Interviewer: The target is an antitoxin SocA-like Panacea domain-containing protein from Bacillaceae.

Target sequence: MSGKITGADYLLLLFYLKGKSSEKAEPIEGRTRITKMMFIFNKEIFKKLKLNEFSFEEDLPSFEAYHYGPFSSDVHEQLDLFTNIELLKEETRKFGKVNEWDYDNDLKSLEDMEDNIQEDNNDLLEDNGMTVSVYSLTPMGIEYVENEIIPQLPNQENLIPFLEQFKKQINTTDLNSLLSYVYNKYPEYASKSKIKGKVK

Starting nanobody, numbered sequentially along the chain: QVQLQESGGGLVQAGGSLRLSCAASAAILSNYDWGWYRQAPGKERAAAAAAFPNGNTTAADSVKGRFTISRDNAKNTVYLQMNSLKPEDTAVYYCAAIQRSRIMIAYWGQGTQVTVSS

The predicted pose of the binder on its target:
Amino acid sequence: MSGKITGADYLLLLFYLKGKSSEKAEPIEGRTRITKMMFIFNKEIFKKLKLNEFSFEEDLPSFEAYHYGPFSSDVHEQLDLFTNIELLKEETRKFGKVNEWDYDNDLKSLEDMEDNIQEDNNDLLEDNGMTVSVYSLTPMGIEYVENEIIPQLPNQENLIPFLEQFKKQINTTDLNSLLSYVYNKYPEYASKSKIKGKVK
Amino acid sequence: QVQLQESGGGLVQAGGSLRLSCAASAAILSNYDWGWYRQAPGKERAAAAAAFPNGNTTAADSVKGRFTISRDNAKNTVYLQMNSLKPEDTAVYYCAAIQRSRIMIAYWGQGTQVTVSS
């Protein structure tokens, strides 16, 4: 096995697949949703589909506990890069009160976690009219997935339908329910605010 | 760390041609993607063309049929052949090499000016 498919490739593949619609390249709304999607992919899907036979686990994005669940600077950097090189396009949409801003408006780094309980983010929750970023593949991104990723996928007859069902679940589940699922199943990522004595 | 240097820009009449080169300071692995991007005055940077490791290429609709990207792995160089140039092609052109890793990492050149006079 060559280990040629990376975590970045799986993210682009998930953007390429069908979801709740019958058409390929269905958009995904919000960095928070995308981050939780990739977290669940790493924790559940990667192992269930035995993707370690085709990919190195160290090539997957890394996650760490943060104030409100798993966080990954890798995923955020991937989204920024994909937008900058035009594999993805980003559209901004206005929502009322949405939980998506929890990650986009966070203080960003592990260094902020040392005093995390003293700062109340209620002001951010009270800011009605928050926006969310909607990401979708560009024509160049679609060509990249079709030419560089799809030909390397083994067992596509089983792999693709499974991943399409996974994407459908991600895009049809409201964000609060998705966060609740992650917190209940992976409480260690919700409890890292109790990391006492760690030196940065 | 890879450093990229573009060359071949300049002033050209509408309808003319230019060939841009982008040379890397170190060997680029054959699994890198290459791209050419451009930024016109007052506009956001936009993709113009890309070359993939398997030899496939793509170009933005606005330049398809006029711009051709190619790579020479032995010389660590990627080219952009620009034909039938139009004044709206005036921009700073940047090359990028994209390293595949846990996340994709892009190395960018410093840019070369292309000016197309009418």

Designer: Every structure and binding change here comes from a model's prediction of the interface, not from measurement.

Interviewer: Does the R102F/I105V mutant lose affinity for the target?

Designer: Yes, predicted affinity falls sharply. In CDR3, Arg102 forms a salt bridge with the target's Asp74, while Ile105 only grazes its Leu81. Phenylalanine cannot keep that charge pair, but the mutant has no reliable pose, so the cause is uncertain.

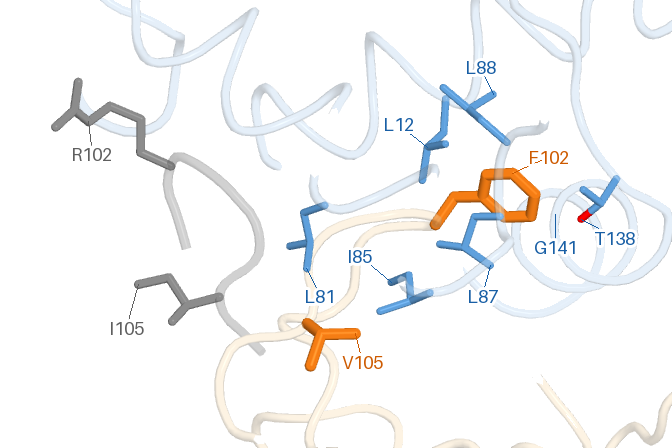
R102F/I105V overlaid on the earlier pose near target Leu81 and Ile85, with old side chains gray, new ones orange and target residues blue. Only one of the repeated predictions is pictured each time, with dashes for its possible hydrogen bonds; only those that persist from model to model count as bonds in the text.

Interviewer: Does F52R/R100Y cost us anything in binding?

Designer: Yes, a great deal of predicted binding is lost. Phe52 in CDR2 rests against the target's Tyr144 and Glu148, and Arg100 in CDR3 pairs with its Asp9. An aromatic contact and a salt bridge are disturbed together, and the model cannot place the mutant confidently.

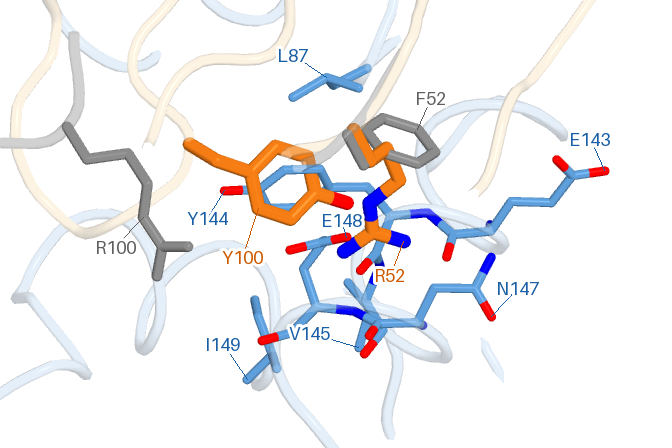
F52R/R100Y overlaid on the earlier pose near target Tyr144 and Glu148.

Interviewer: I only have budget for mutants that improve binding. Does F52E/I103L qualify?

Designer: It doesn't; predicted binding drops steeply. Glu52 could be repelled by the target's Glu148, whereas leucine is a mild substitute for Ile103, which lies against the target's Asp74 and Gln78. Without a dependable pose, that is only a suspicion.

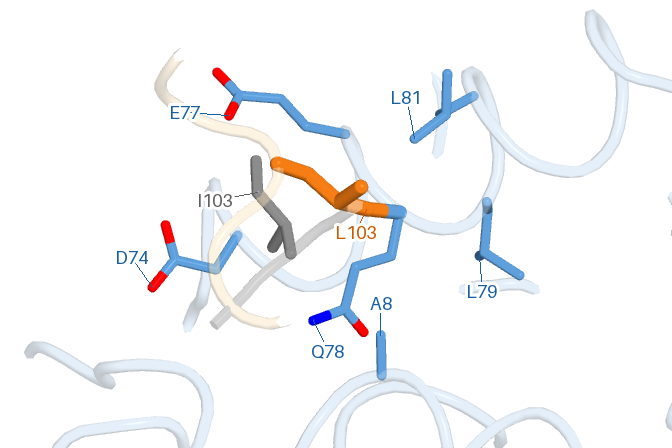
I103L near target Asp74, Glu77 and Gln78.

Interviewer: Identify the impact of M104W on binding strength.

Designer: Predicted strength increases greatly, making this the incumbent. Met104 in CDR3 touches the target's Ala8, Leu81, Phe82 and Tyr144. Tryptophan keeps those, reaches Leu12, Gln78, Ile85 and Leu87, and adds a backbone hydrogen bond to Gln78. The large ring probably fills this hydrophobic pocket better, outweighing a lost bond between binder Ser101 and target Thr6.

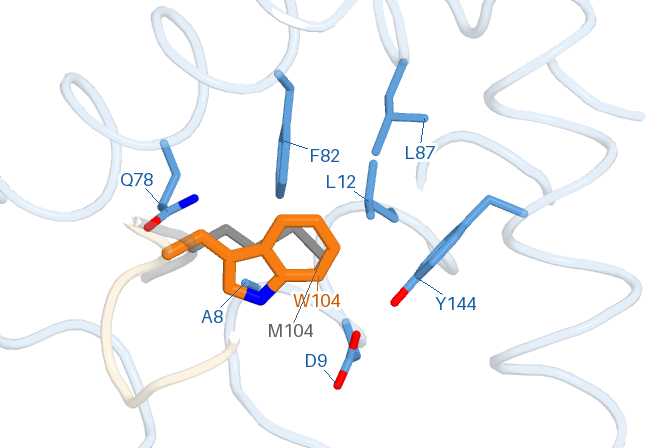
M104W among target Ala8, Leu12, Phe82 and Tyr144.

Interviewer: Does the F52M/R100G mutant lose affinity?

Designer: Yes, a large loss is predicted, with no trustworthy pose. The incumbent's Arg100 engages both Asp9 and Tyr144 on the target, and glycine has no side chain to offer them. Methionine also removes the flat ring at binder position 52, so either mutation could be responsible.

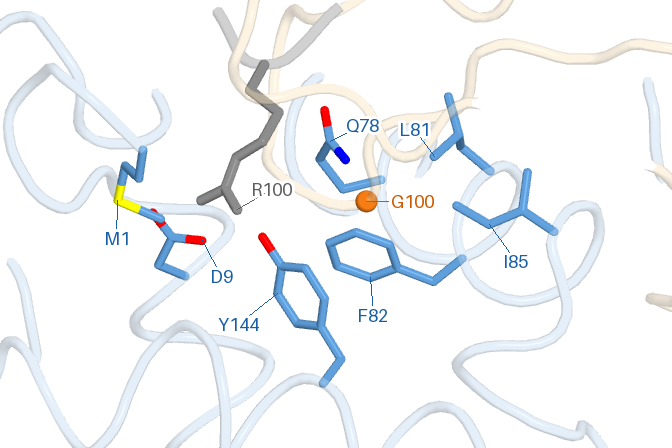
R100G overlaid on the earlier pose near target Asp9 and Tyr144.

Interviewer: Does F52W/I103Q cost us any binding?

Designer: Yes, predicted binding is far weaker. Tryptophan enlarges the ring facing the target's Tyr144, and glutamine puts a polar group where Ile103 packs against its Asp74 and Gln78. The model finds no convincing arrangement, so I can't separate the two.

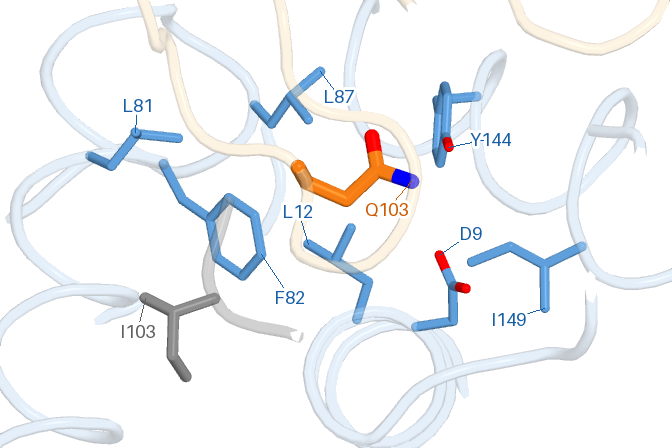
I103Q overlaid on the earlier pose, with target Leu81, Phe82 and Tyr144.

Interviewer: Does N54S/W104I qualify as an improvement?

Designer: It doesn't; predicted binding goes down heavily. Ser54 in CDR2 still hydrogen-bonds to the target's Glu148, though it drops asparagine's bond to the Asn147 backbone. Ile104 reaches only the target's Gln78 and Leu81, and neighbouring Ile103 loses its packing. The emptied pocket is the likelier cause.

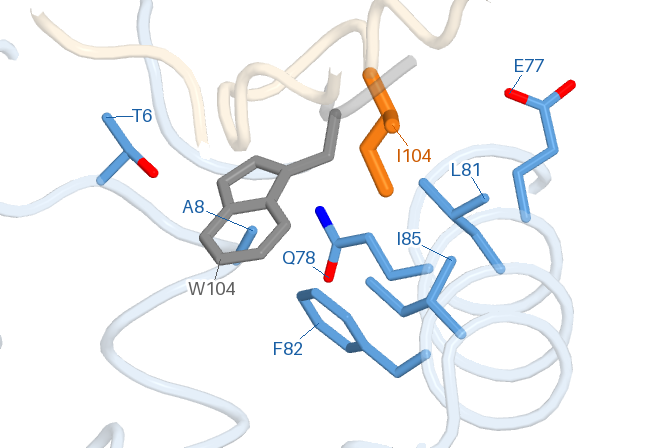
W104I near target Gln78, Leu81 and Phe82.

Interviewer: What impact does R102P have on binding strength?

Designer: Predicted strength decreases sharply. Arg102 meets an acidic patch on the target, pairing with Asp74, resting on Asp59 and bonding to the Glu58 backbone. Proline barely reaches the surface, and binder Ile103 comes away too. Lost charge and a constrained loop may both contribute.

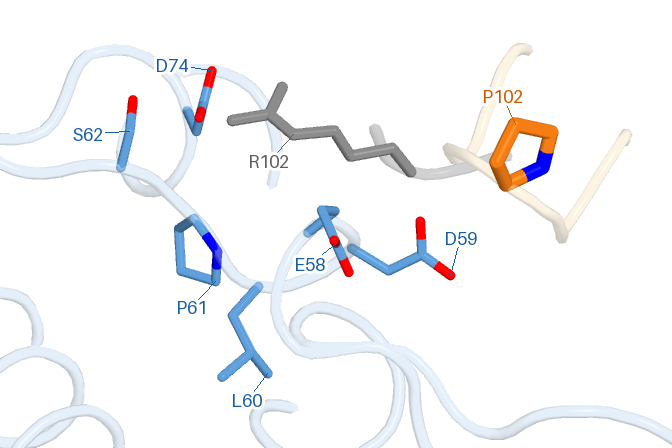
R102P near target Glu58, Asp59 and Asp74.

Interviewer: Does the I103L mutant lose affinity?

Designer: No, predicted affinity is about the same, and the incumbent stays. Leucine sits against the target's Asp74 and Gln78 just as isoleucine does. That tolerance suggests Glu52 was the trouble in F52E/I103L, although that mutant lacked Trp104.

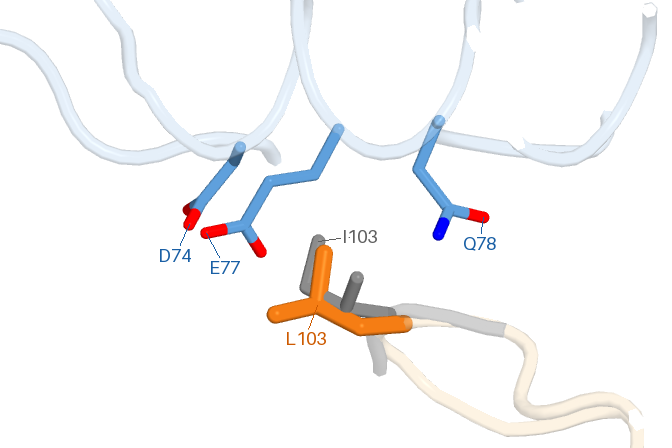
I103L beside target Asp74, Glu77 and Gln78.

Interviewer: Does F52W/N54S cost us anything?

Designer: No, it gains predicted binding and becomes the incumbent. Trp52 keeps the packing against target Tyr144 and Glu148, Ser54 keeps a hydrogen bond to Glu148, and binder Thr58 picks up target Met140. A broader ring beside a smaller neighbour may fit better, but neither mutation is isolated. The result also casts suspicion on Gln103 and Ile104 in the earlier pairs.

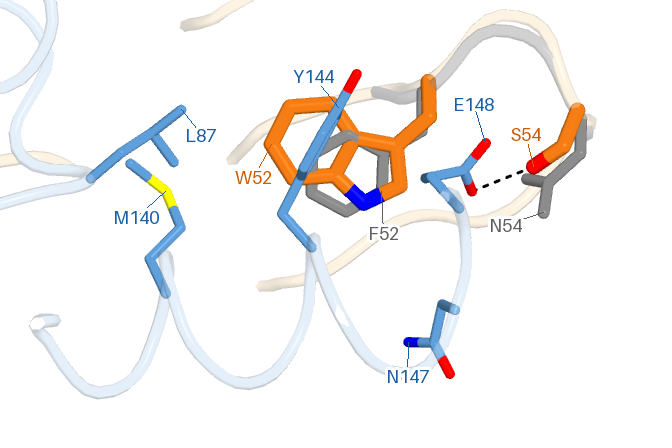
F52W/N54S near target Met140, Tyr144 and Glu148.

Interviewer: Would N56F/R102L earn a place in my budget?

Designer: It wouldn't; predicted binding goes down. In CDR2, Phe56 trades a hydrogen bond with the target's Glu148 for packing on its Asn147. Leu102 lies along target Asp59, Leu60 and Pro61 but gives up the Asp74 salt bridge, and binder Trp104 lets go of target Gln78. The new packing apparently cannot compensate.

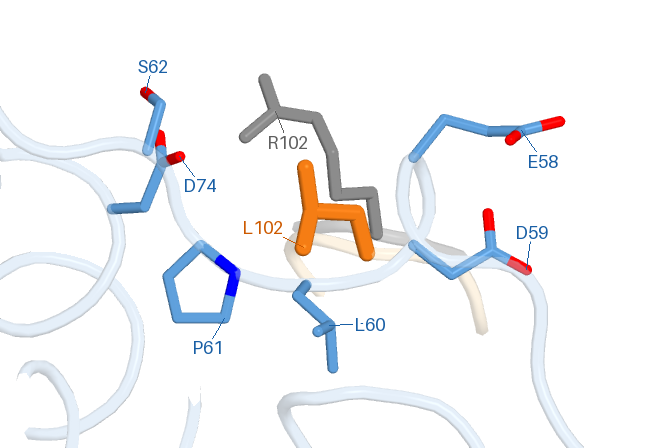
R102L near target Asp59, Leu60, Pro61 and Asp74.

Interviewer: Identify the effect of A106W on binding.

Designer: Predicted strength decreases greatly. Ala106 in CDR3 touches the target's Leu81, and tryptophan extends that to Asn84 and Ile85. Yet binder Trp104 loses its packing and hydrogen bond with target Gln78, so the added bulk may shift the loop.

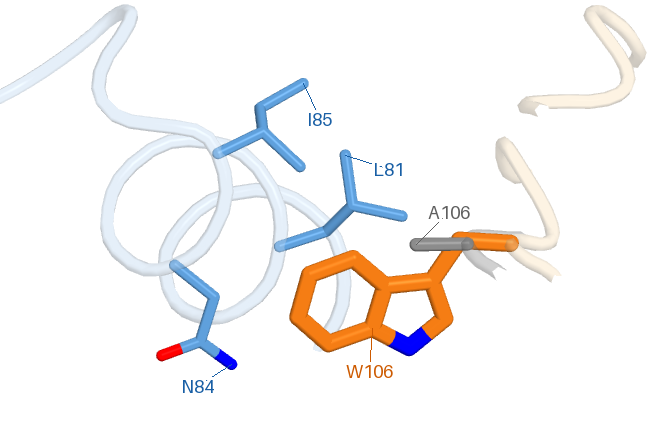
A106W beside target Leu81, Asn84 and Ile85.

Interviewer: Does the R100F mutant lose affinity?

Designer: Yes, the predicted loss is large. In this incumbent, Arg100 hydrogen-bonds to the target's Tyr144. Phenylalanine cannot make that bond and only brushes the tyrosine. It also removes a positive charge from an interface rich in target acids, which may matter.

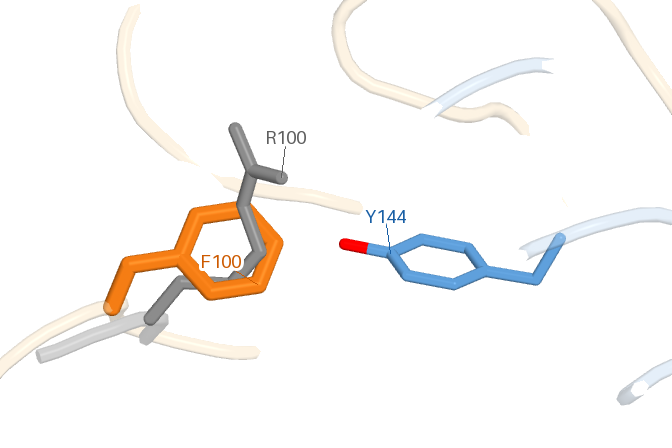
R100F beside target Tyr144.

Interviewer: Does R100W cost us any binding?

Designer: Yes, predicted binding is lost, though less severely. Tryptophan also gives up the hydrogen bond and hardly meets the target's Tyr144. The contacts don't explain why it fares better than phenylalanine.

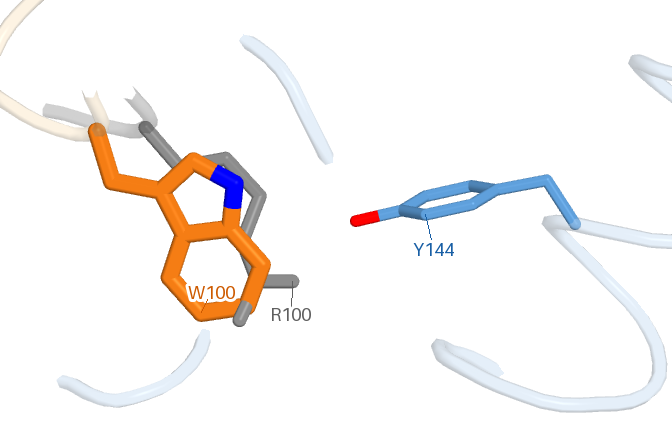
R100W beside target Tyr144.

Interviewer: Does R100V/A106E qualify for the budget?

Designer: It doesn't; predicted binding falls a long way. Val100 swaps the bond to target Tyr144 for packing on Ala8, Leu81 and Phe82. Glu106 puts a charge by the target's hydrophobic Leu81 and scarcely touches it. Framework Tyr37 also loses its bond to the target's Ile85 backbone. Either mutation could be at fault.

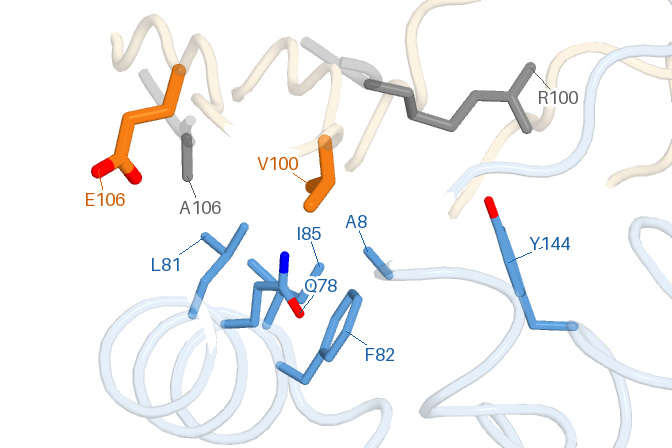
R100V/A106E near target Ala8, Leu81, Phe82 and Tyr144.

Interviewer: How does I103R/A106M affect binding strength?

Designer: Predicted strength decreases. Arg103 makes salt bridges with the target's Asp74 and Glu77 but leaves Gln78, while Met106 adds packing on target Ile85. As with A106W, binder Trp104 detaches from target Gln78, so the new contacts may come at the expense of the loop's fit.

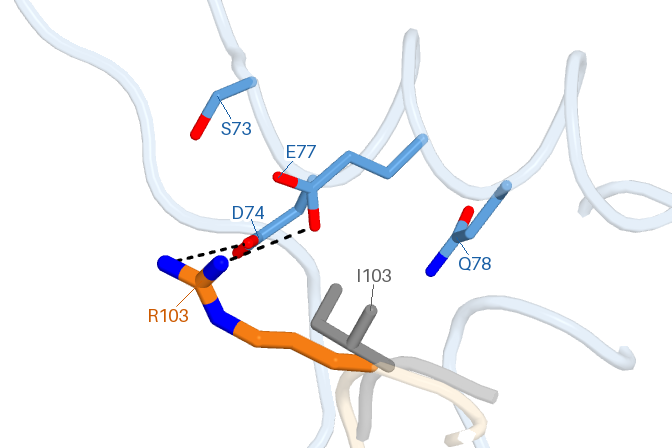
I103R near target Asp74, Glu77 and Gln78.

Interviewer: Does the N56A/I103L mutant lose affinity?

Designer: No, it gains predicted affinity and becomes the incumbent. Ala56 gives up the hydrogen bond to target Glu148 and nestles against Asn147, while Leu103 keeps its contacts with target Asp74 and Gln78. Binder Ser54 adds a backbone bond to Glu148, and Ser101 regains target Thr6. Leucine alone was neutral earlier, which hints at alanine, but the two may cooperate.

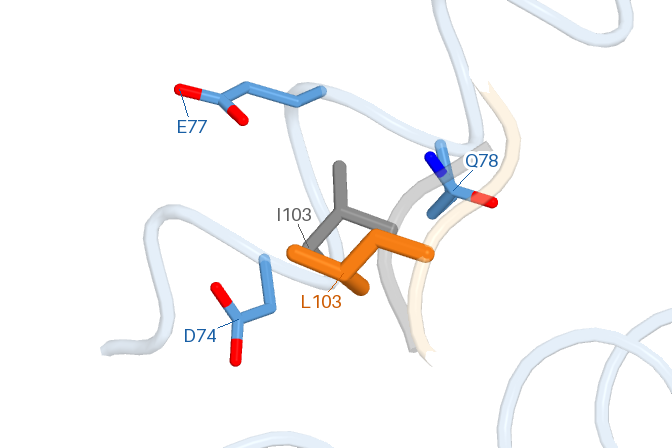
I103L against target Asp74, Glu77 and Gln78.

Interviewer: Does A106K cost us anything in binding?

Designer: Yes, much predicted binding is lost. Lysine gains a hydrogen bond to the target's Asn84 but gives up alanine's packing on Leu81. Every larger residue tried here appears in a weaker mutant, suggesting that the loop needs a small one.

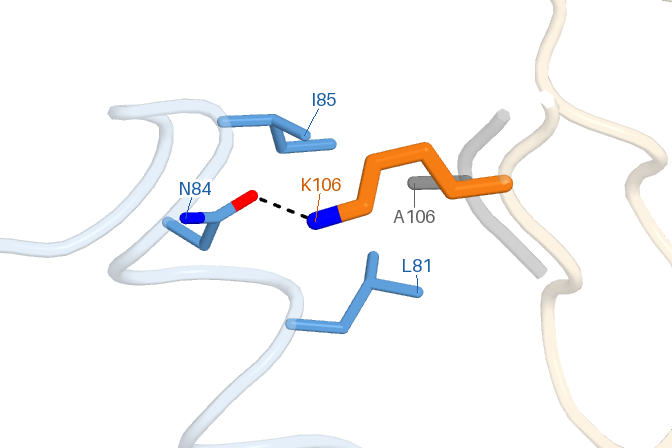
A106K beside target Leu81, Asn84 and Ile85.

Interviewer: Which design comes out best overall?

Designer: The one carrying F52W/N54S/N56A/I103L/M104W. It is predicted to bind far better than the start, with a confidently modelled interface.

Its sequence is: QVQLQESGGGLVQAGGSLRLSCAASAAILSNYDWGWYRQAPGKERAAAAAAWPSGATTAADSVKGRFTISRDNAKNTVYLQMNSLKPEDTAVYYCAAIQRSRLWIAYWGQGTQVTVSS

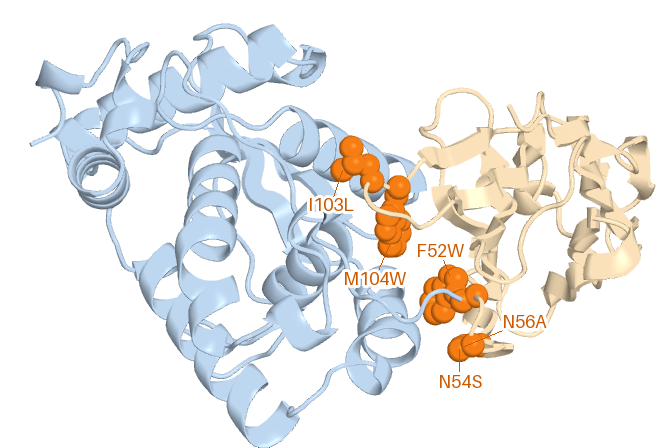
The final complex, with the target pale blue, the binder pale orange and side chains that differ from the start as orange spheres.

Interviewer: What does this target want from a binder?

Designer: The predictions favor a large aromatic anchor, Trp104, in the target pocket lined by Ala8, Leu12, Leu81, Phe82, Ile85, Leu87 and Tyr144. Nearby, they favor binder Arg100 facing target Asp9 and Tyr144, Arg102 facing target Asp74, and leucine or isoleucine at binder position 103.

In CDR2, they favor Trp52 against the target helix around Tyr144, together with a small hydrogen-bonding Ser54 and a compact Ala56. Framework Tyr37, Ala47 and Trp108 hold the target's Ile85 and Glu86 region, though no mutant probes them.

They disfavor replacing either arginine, shrinking the anchor, or adding bulk or charge at binder position 106. Nonaromatic residues at 52 and polar ones at 103 also look risky, but that evidence comes only from paired mutations.